# A minibinder interface on a bacterial NIPSNAP domain-containing protein

Target sequence: MRQYQLRNYYFSSSSAAADYLLRWRLHVDSLKIFNVETHGFFSASKEPNRVVALVSYPSGANPDDVIGAYMKSEEFKADMSGFDMLQMERVETLLLTPDTNSPLY

Starting minibinder: GSKLTPEEIAKAAEELVDEARKNGDSESLRENLKELIKTNDKKALDEAIKAFLKEQSKGVLAALLAMFLSEEEEEEED

In silico complex, binder last:
Amino acid sequence: MRQYQLRNYYFSSSSAAADYLLRWRLHVDSLKIFNVETHGFFSASKEPNRVVALVSYPSGANPDDVIGAYMKSEEFKADMSGFDMLQMERVETLLLTPDTNSPLY
Amino acid sequence: GSKLTPEEIAKAAEELVDEARKNGDSESLRENLKELIKTNDKKALDEAIKAFLKEQSKGVLAALLAMFLSEEEEEEED
């Protein structure tokens, strides 16, 4: 069973959120190198400063270790080139255990 | 100076980011984070990054430390 994680990113401006959403197109591929699968990335319909992503990790992996390694990678650095990290105000995550009847497991 | 514990590193990084946000001073943040990284053990820095990842709302601090730690490691290879 893969470990799922809902990731919420909050930005100081809607333009930063929109820019970050575009970078998720790159993250889909760069995260695969780290065995992280992206199941969706979204703008939040009534919150223009928020981006949401759903990812999953291998069952035996530690999600924090995987994300830590990813953030040190040249792939992540390239994905984030030119992005002002001070506009990203916080990241909130929720680990999810899929039900055996869920379409994602 | 003595080396900081992972908890002290985390607090220092948090304070640097808070100050940079108040002042809008990304360049000062970059210089101060690089200094924090240069003056502390890589193992303690890695533990601070892991601690930030475990805490809700602190993923930005983890990302900043990880990116600058990676940059510092490249400079040492030269």
């Amino acid at each position: 069973m893969r470990q799922y994680q809902l990731r919420n990113y909050y930005f100081s401006s809607s333009s930063a959120a929109a820019d970050y959403l575009l970078r998720w197109r790159l993250h889909v591929d760069s995260l695969k190198i780290f065995n992280v699968e992206t199941h969706g990335f979204f703008s939040a319909s009534k919150e223009p400063n928020r981006v949401v992503a759903l990812v999953s990790y291998p069952s035996g992996a530690n999600p924090d270790d995987v994300i830590g390694a990813y953030m040190k990678s040249e792939e992540f650095k390239a994905d984030m080139s030119g992005f002002d990290m001070l506009q990203m105000e916080r990241v909130e995550t929720l680990l999810l255990t899929p039900d055996t009847n869920s379409p994602l497991y | 100076g003595s080396k900081l514990t992972p908890e002290e590193i985390a607090k220092a990084a948090e304070e640097l980011v808070d100050e940079a946000r108040k002042n809008g001073d990304s360049e000062s943040l970059r210089e101060n984070l690089k200094e924090l990284i240069k003056t502390n053990d890589k193992k303690a820095l890695d533990e601070a990054i892991k601690a930030f990842l475990k805490e809700q709302s602190k993923g930005v601090l983890a990302a900043l430390l990880a990116m600058f730690l990676s940059e510092e490691e490249e400079e040492e290879e030269d």

The site spans helices and strands of the NIPSNAP domain-containing protein. Hydrophobic target residues, including Met71, Phe76, Met85, Leu86 and Met88, lie alongside charged ones such as Lys72, Glu74 and Lys77. All structures and binding effects described here are computed, and none is measured. Each round mutates the best design so far, called the baseline, and is judged against it. Mutations always refer to the binder.

## Helices 3 and 4 and the Lys72 edge of the target

Round 1 introduces p.Leu53His and p.Ser57Phe, and predicted binding is weaker. Leu53 in helix 3 packs against target Asp64 and Met71, and loop residue Ser57 against target Arg90. The variant has no reliable pose, but added polarity beside the methionine or bulk in the loop could be responsible.

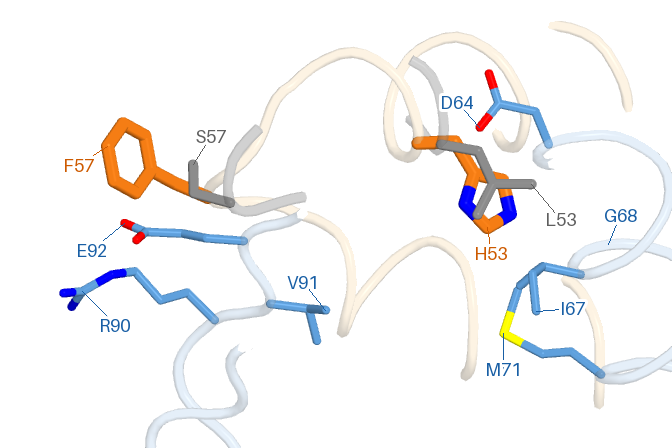
p.Leu53His and p.Ser57Phe near target Asp64, Met71 and Arg90, with old side chains gray, new ones orange and target residues blue. Each close-up shows one of several predicted models, with close polar atoms joined by dashes; the discussion ignores those that don't recur across predictions.

Round 2 combines p.Ile49His, p.Ala66Gly, p.Leu69Met and p.Glu71Asp. Computed binding goes up sharply, and all four enter the baseline. Where Ile49 has no lasting contact, histidine rests on target Gly68 and Lys72. In helix 4, Met69 packs on that lysine and Asp71 forms a salt bridge with target Lys77, both replacing marginal contacts. Gly66 gives up most of alanine's contact with target Met71, perhaps letting the helix settle closer. Unchanged Ser26 also gains a hydrogen bond to target Asp84.

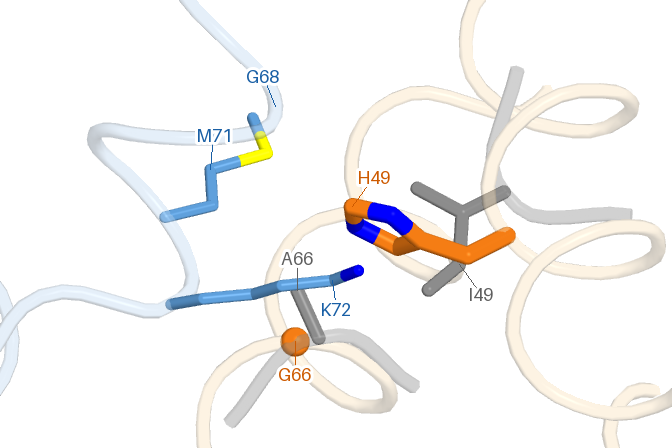
p.Ile49His and p.Ala66Gly beside target Gly68, Met71 and Lys72.

In round 3, p.Ala62Leu, p.Ser70Asn and p.Glu74His make predicted binding much weaker. In the baseline, Ala62 touches target Met71, Ser70 hydrogen-bonds to target Glu74 and the Lys72 backbone, and the binder's Glu74 pairs with target Lys77. No dependable complex emerges; crowding at position 62 or the lost negative charge may contribute.

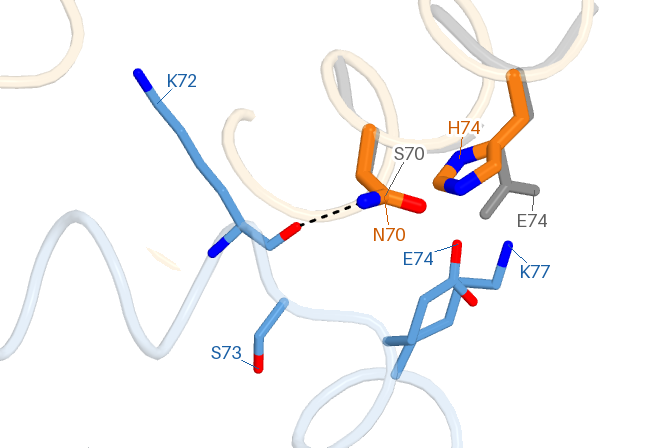
p.Ser70Asn and p.Glu74His beside target Lys72, Glu74 and Lys77.

Round 4 brings p.Arg21Leu, p.Ser26Phe, p.Leu29Pro and p.Ser70Arg, which are expected to hurt badly and leave the pose uncertain. Leucine and phenylalanine cannot reproduce the hydrogen bonds from Arg21 to the target Met88 backbone and from Ser26 to target Asp84. Proline may distort helix 2 where Leu29 meets target Leu86, while Arg70 puts a positive charge near target lysines.

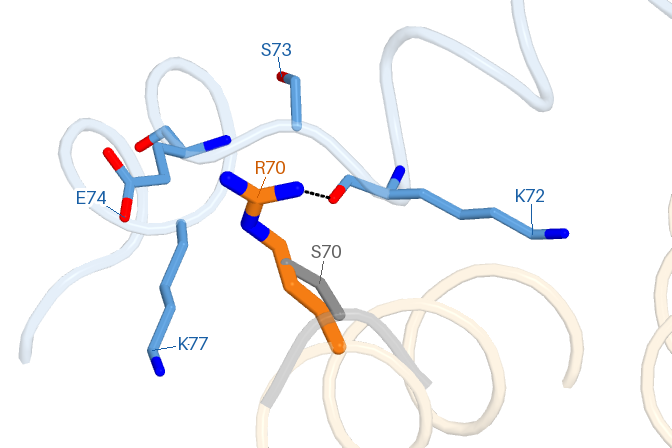
p.Ser70Arg with target Lys72, Ser73, Glu74 and Lys77.

## Helix 4 between target Arg7 and Met85

With p.Gly59Glu, p.Ser70Val and p.Glu74Asp in round 5, predicted binding is stronger, and this becomes the baseline. Gly59 only grazes target Met71 and Val91, whereas glutamate packs on both and forms a salt bridge with target Arg7. Val70 trades serine's hydrogen bonds for packing along target Lys72, Ser73, Glu74 and Lys77. Asp74 keeps both the Lys77 salt bridge and the unfavorable proximity to target Glu74. The new ion pair is a plausible source of the gain, though it is not isolated.

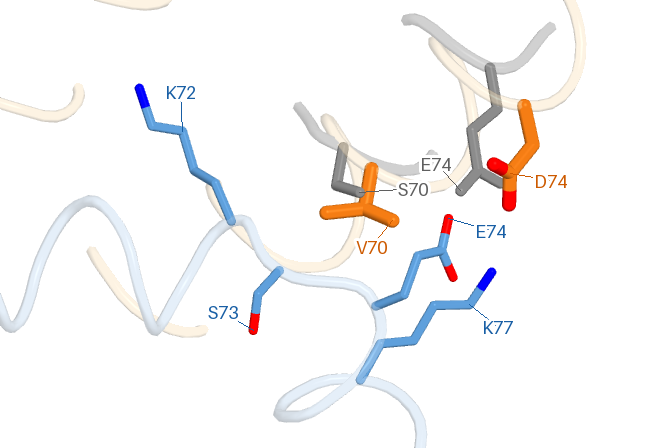
p.Ser70Val and p.Glu74Asp against target Lys72, Ser73, Glu74 and Lys77.

Round 6 tests p.Lys3Asn, p.Ala20Gly and p.Met67Leu; computed binding is essentially unchanged, so the baseline stays. Position 3 makes no steady contact, and Gly20 in helix 1 loses most of alanine's hold on target Leu86. Leu67, like methionine, covers target Phe76, Met80 and Met85. It adds Lys77 but lacks the earlier backbone hydrogen bond to target Met71, so gains and losses may cancel.

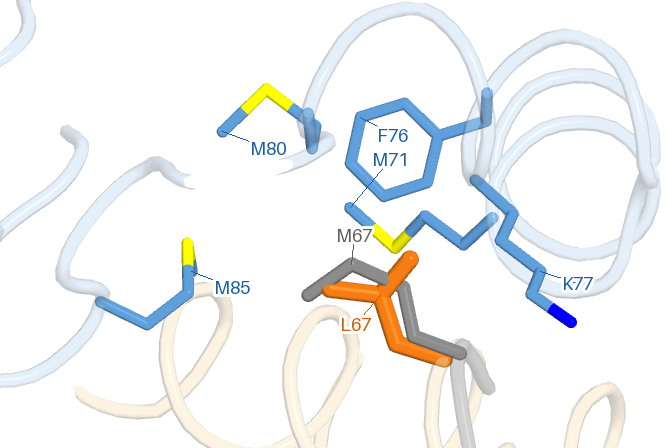
p.Met67Leu among target Phe76, Lys77, Met80 and Met85.

Computed binding goes down in round 7, with p.Arg21Lys and p.Glu59Ser. Lys21 packs on target Leu86 but loses arginine's hydrogen bond to the Met88 backbone. Ser59 retains only target Val91, giving up the Arg7 salt bridge and the Met71 contact. Either loss could account for the decline.

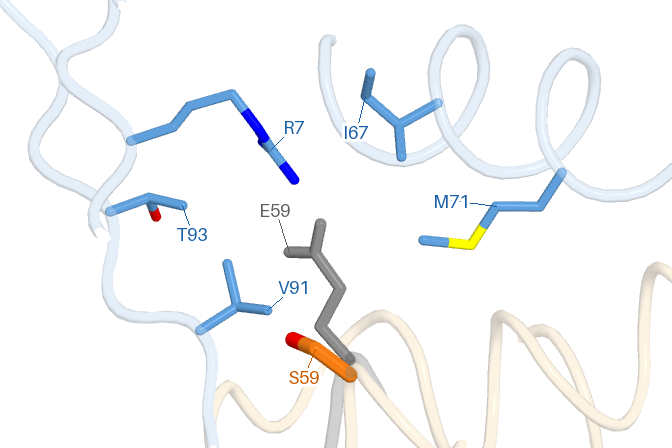
p.Glu59Ser near target Arg7, Met71 and Val91.

Round 8 joins p.Asp18Ala, p.Leu64Ile and p.Met67Leu, which are expected to help and are carried forward. Ile64 packs on target Met85 as leucine does, Leu67 meets target Phe76, Lys77 and Met85, and unchanged Gln56 gains packing on target Glu92 and Thr93. Position 18 makes no steady contact, although alanine may stabilize helix 1. Since Leu67 also appears in the neutral round 6, it cannot simply be credited.

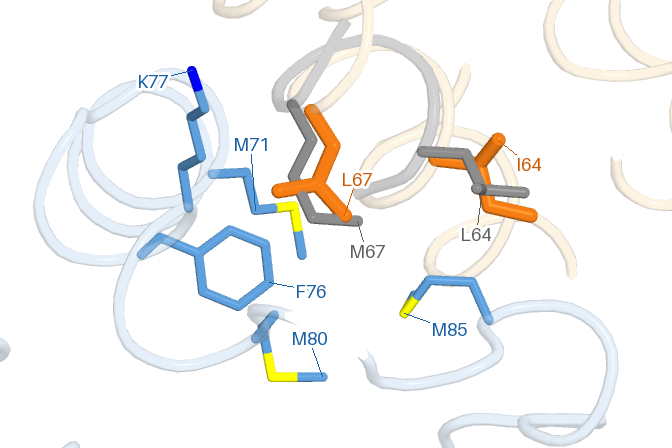
p.Met67Leu and p.Leu64Ile facing target Phe76, Lys77 and Met85.

## The Gln56 loop, the target strands and the binder's outer face

Round 9 makes p.Asp46Glu, p.Gln56Asn and p.Met69Glu, and predicted binding is far weaker, with no trustworthy pose. In the baseline, Asp46 forms a salt bridge with target Lys72, Met69 packs against that lysine, and Gln56 hydrogen-bonds to the backbone and side chain of target Thr93. Asparagine may fall short of the strand, and extra acid near Lys72 may be a poor substitute for packing.

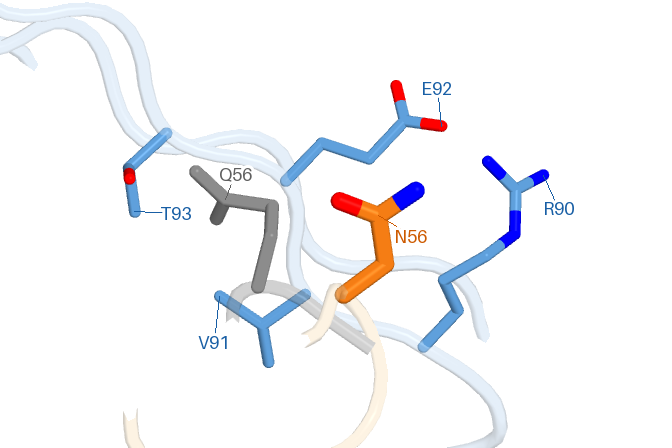
p.Gln56Asn beside target Val91, Glu92 and Thr93.

After p.Phe68Val and p.Glu72Val in round 10, computed binding goes up, and both are kept. Neither helix 4 position steadily touches the target before or after, so the contacts do not explain the gain. An effect on the binder's own packing is possible.

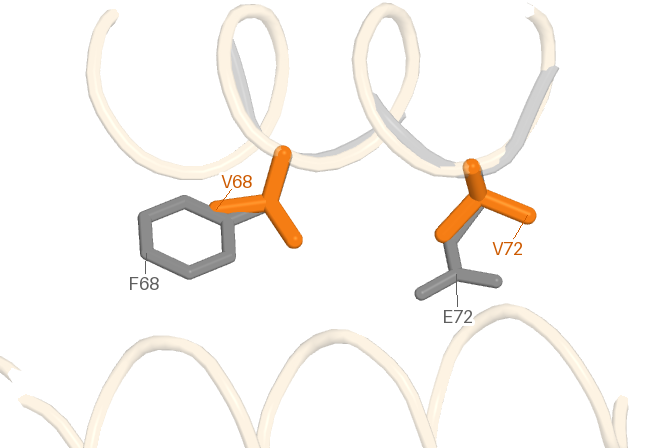
p.Phe68Val and p.Glu72Val, with no target residue close enough to draw.

The round 11 mutations, p.Gln56Ala, p.Glu59Met, p.Ala62Val and p.Gly66Val, are expected to hurt greatly. The first two remove the groups that bond to target Thr93 and Arg7. The valines add branched bulk where small residues just brush target Met71. Without a credible pose, lost bonds cannot be told apart from crowding.

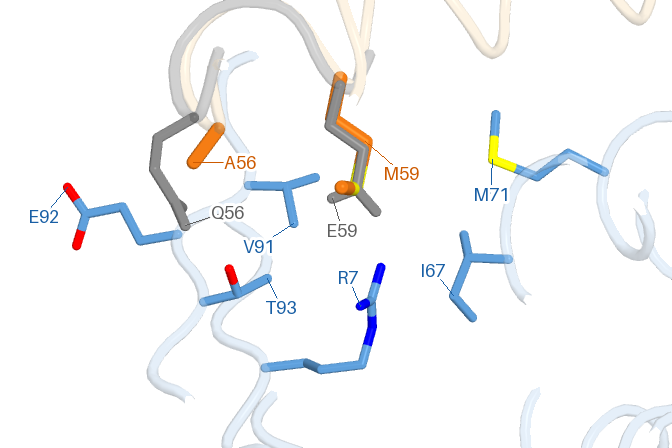
p.Glu59Met and p.Gln56Ala near target Arg7, Met71 and Thr93.

Round 12 applies p.Gln56Phe, p.Glu59Trp, p.Ala63Thr and p.Ile64Val, and computed binding goes down steeply. Phe56 lies across target Val91, Glu92 and Thr93, and Trp59 covers target Arg7, Ile67, Met71 and Val91. Thr63 adds target Met85 to alanine's contacts with Met71 and Phe76, while Val64 stays on Met85. The Thr93 hydrogen bonds and Arg7 salt bridge vanish, suggesting that broader packing does not replace them.

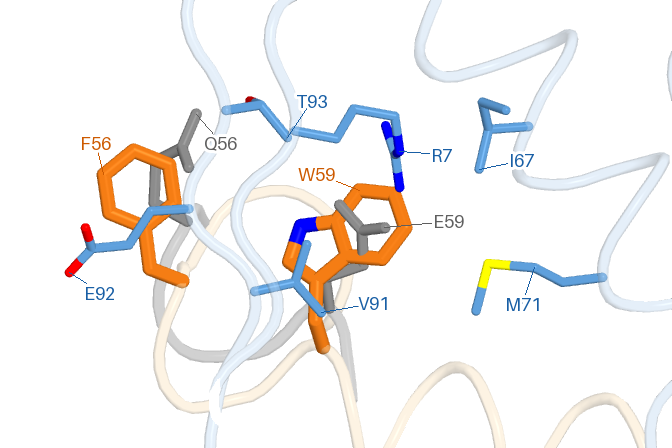
p.Glu59Trp and p.Gln56Phe over target Arg7, Ile67, Val91 and Thr93.

## The Leu86 flank, the Met71 patch and the chain ends

Predicted binding is much weaker in round 13, which carries p.Arg21Val, p.Leu29Gln, p.Lys54Arg and p.Asp74Ser. Arg21 bonds to the backbone of target Leu86 and Met88, which valine's side chain cannot do. Gln29 makes a partner of Leu86 polar, and Ser74 removes a charge paired with target Lys77. Lys54 only skims target Asp64, making its replacement a less likely cause, but the pose is unresolved.

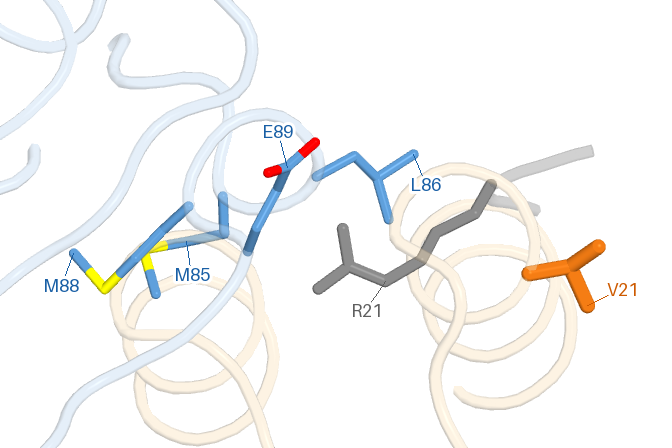
p.Arg21Val, overlaid on the baseline pose, beside target Leu86 and Met88.

In round 14, p.Ala20Asp, p.Asp46Arg, p.Leu53Phe and p.Glu59Lys send computed binding far down, and no convincing pose remains. The reversals at 46 and 59 would set positive charges against their former partners, target Lys72 and Arg7. Asp20 would place an acid against target Leu86, and Phe53 a rigid ring where leucine fits Met71.

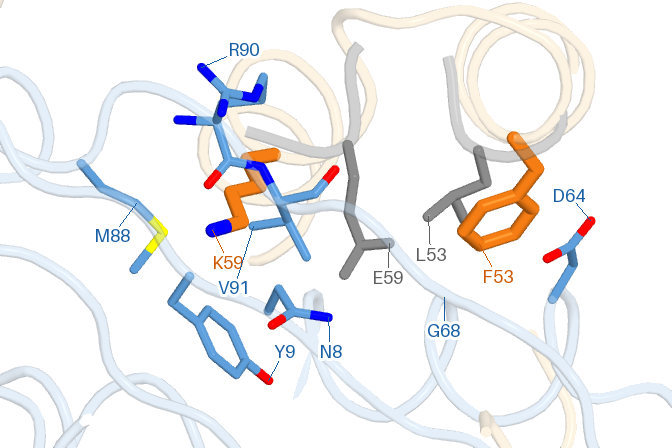
p.Glu59Lys and p.Leu53Phe, overlaid on the baseline pose, near target Asp64, Arg90 and Val91.

Round 15 consists of p.Gly1Phe, p.Asp41Ser and p.Asp78Asn. They are expected to hurt severely, and the complex is no longer reliably modelled. These terminal and loop positions have no steady target contact in the baseline, so the interface offers no explanation.

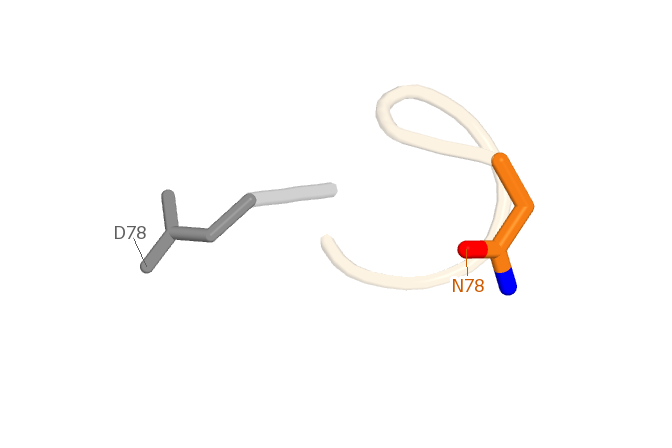
p.Asp78Asn, overlaid on the baseline pose, with no target residue in drawing range.

With p.Val17Asn, p.Leu53Ile and p.Ile64Val, round 16 gives far weaker predicted binding and an uncertain pose. Val17 lightly touches target Leu86, Leu53 packs on target Met71, and Ile64 on target Met85. Added polarity, shifted branching and a shorter side chain, respectively, may loosen these hydrophobic contacts or the binder's fold.

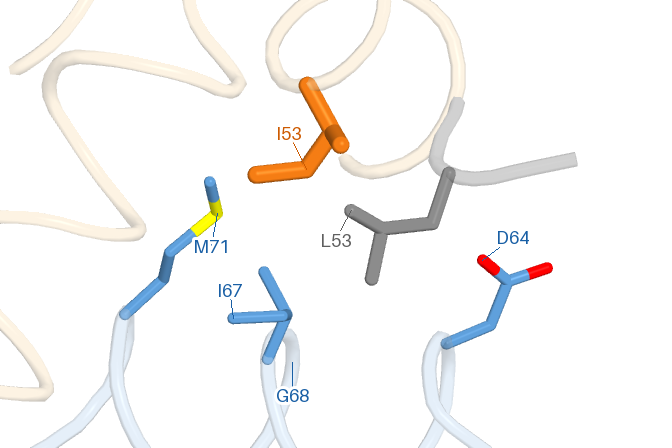
p.Leu53Ile, overlaid on the baseline pose, near target Gly68 and Met71.

## The target-facing side of helix 4 and its neighbors

Round 17 introduces p.Glu59Ile, p.Val60Asn, p.Ala62Arg and p.Leu67Phe; computed binding drops heavily. Ile59 cannot form the salt bridge with target Arg7, and Asn60 is polar where valine packs on target Met88 and Arg90. Arg62 may crowd target Met71, and Phe67 may overfill leucine's place among target Phe76, Met80 and Met85. No firm pose is available to check these ideas.

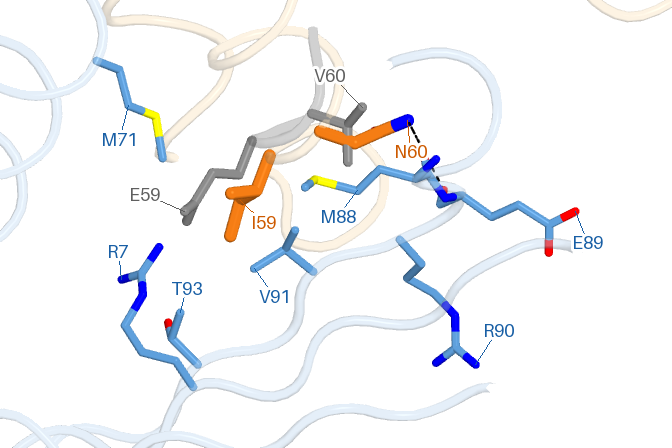
p.Val60Asn and p.Glu59Ile near target Arg7, Met88 and Arg90.

Round 18 groups p.Glu59Arg, p.Val60Leu, p.Ala63Asn and p.Val70Lys, and predicted binding is weaker. Arg59 loses target Arg7 and Met71 and hydrogen-bonds to target Thr93, while Gln56 loses a bond to that threonine. Leu60 keeps target Met88 but exchanges Arg90 for Glu89, and Asn63 loses target Phe76. Lys70 preserves valine's contacts, although its charge near target Lys72 and Lys77 may be unfavorable.

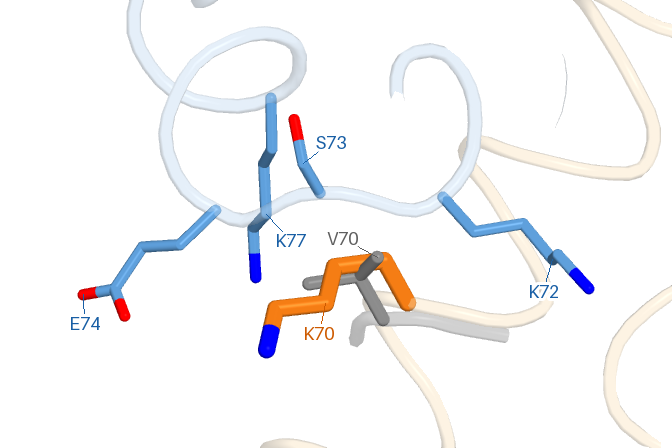
p.Val70Lys along target Lys72, Ser73, Glu74 and Lys77.

In round 19, p.Ala20Gly, p.Lys54Ala and p.Glu77Arg are expected to hurt considerably. Gly20 leaves target Leu86, Ala54 loses a faint contact with target Asp64, and position 77 has no steady partner in either form. The binder shifts, separating Ala63 from target Met71 and Leu67 from target Met80. Gly20 is tolerated in round 6, so it may not be the sole cause.

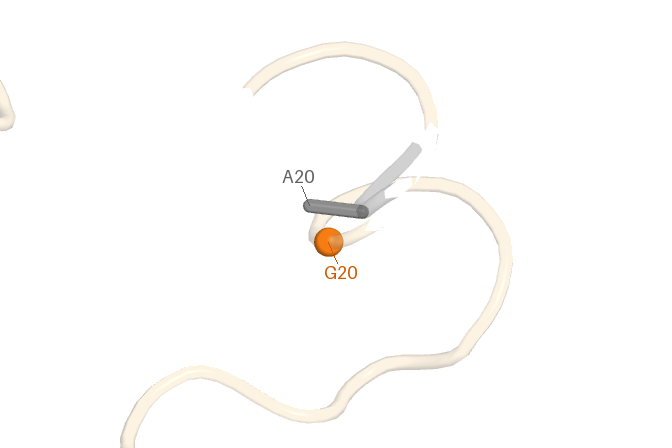
p.Ala20Gly, with the old binder overlaid on the new pose and no target residue close enough to draw.

## The interface as a whole

The best design is that of round 10, which accumulates the mutations of rounds 2, 5, 8 and 10. Its modelled interface is confident, and its predicted binding is far stronger than the starting design's.

Final minibinder: GSKLTPEEIAKAAEELVAEARKNGDSESLRENLKELIKTNDKKALDEAHKAFLKEQSKEVLAAILGLVMVDVEDEEED

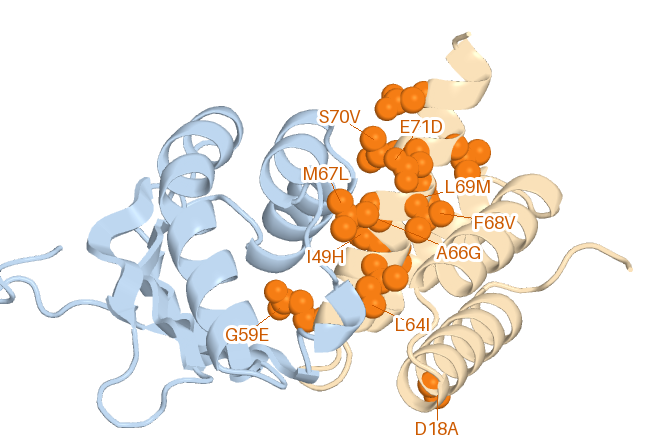
The final complex, with the target pale blue, the binder pale orange and side chains differing from the start as orange spheres.

Because mutations come in groups, individual preferences remain inferences. The predictions favor aliphatic side chains on the target's hydrophobic surface: Leu53 and Ala63 on Met71, Val60 on Met88, Ile64 on Met85, Leu67 among Phe76, Met80 and Met85, and Ala20 and Leu29 on Leu86. Binder positions 62 and 66 appear best kept small.

Around this core, they favor acids facing the target's basic residues: Glu59 for Arg7, Asp46 for Lys72, and Asp71 and Asp74 for Lys77. The binder's His49, Met69 and Val70 add packing around Lys72, while its Arg21, Ser26 and Gln56 hydrogen-bond to the target's Leu86 and Met88 backbone, Asp84 and Thr93, respectively. The predictions argue against reversing those acidic charges, putting polar groups on the hydrophobic patch, crowding target Met71, or trading hydrogen bonds and salt bridges for aromatic bulk.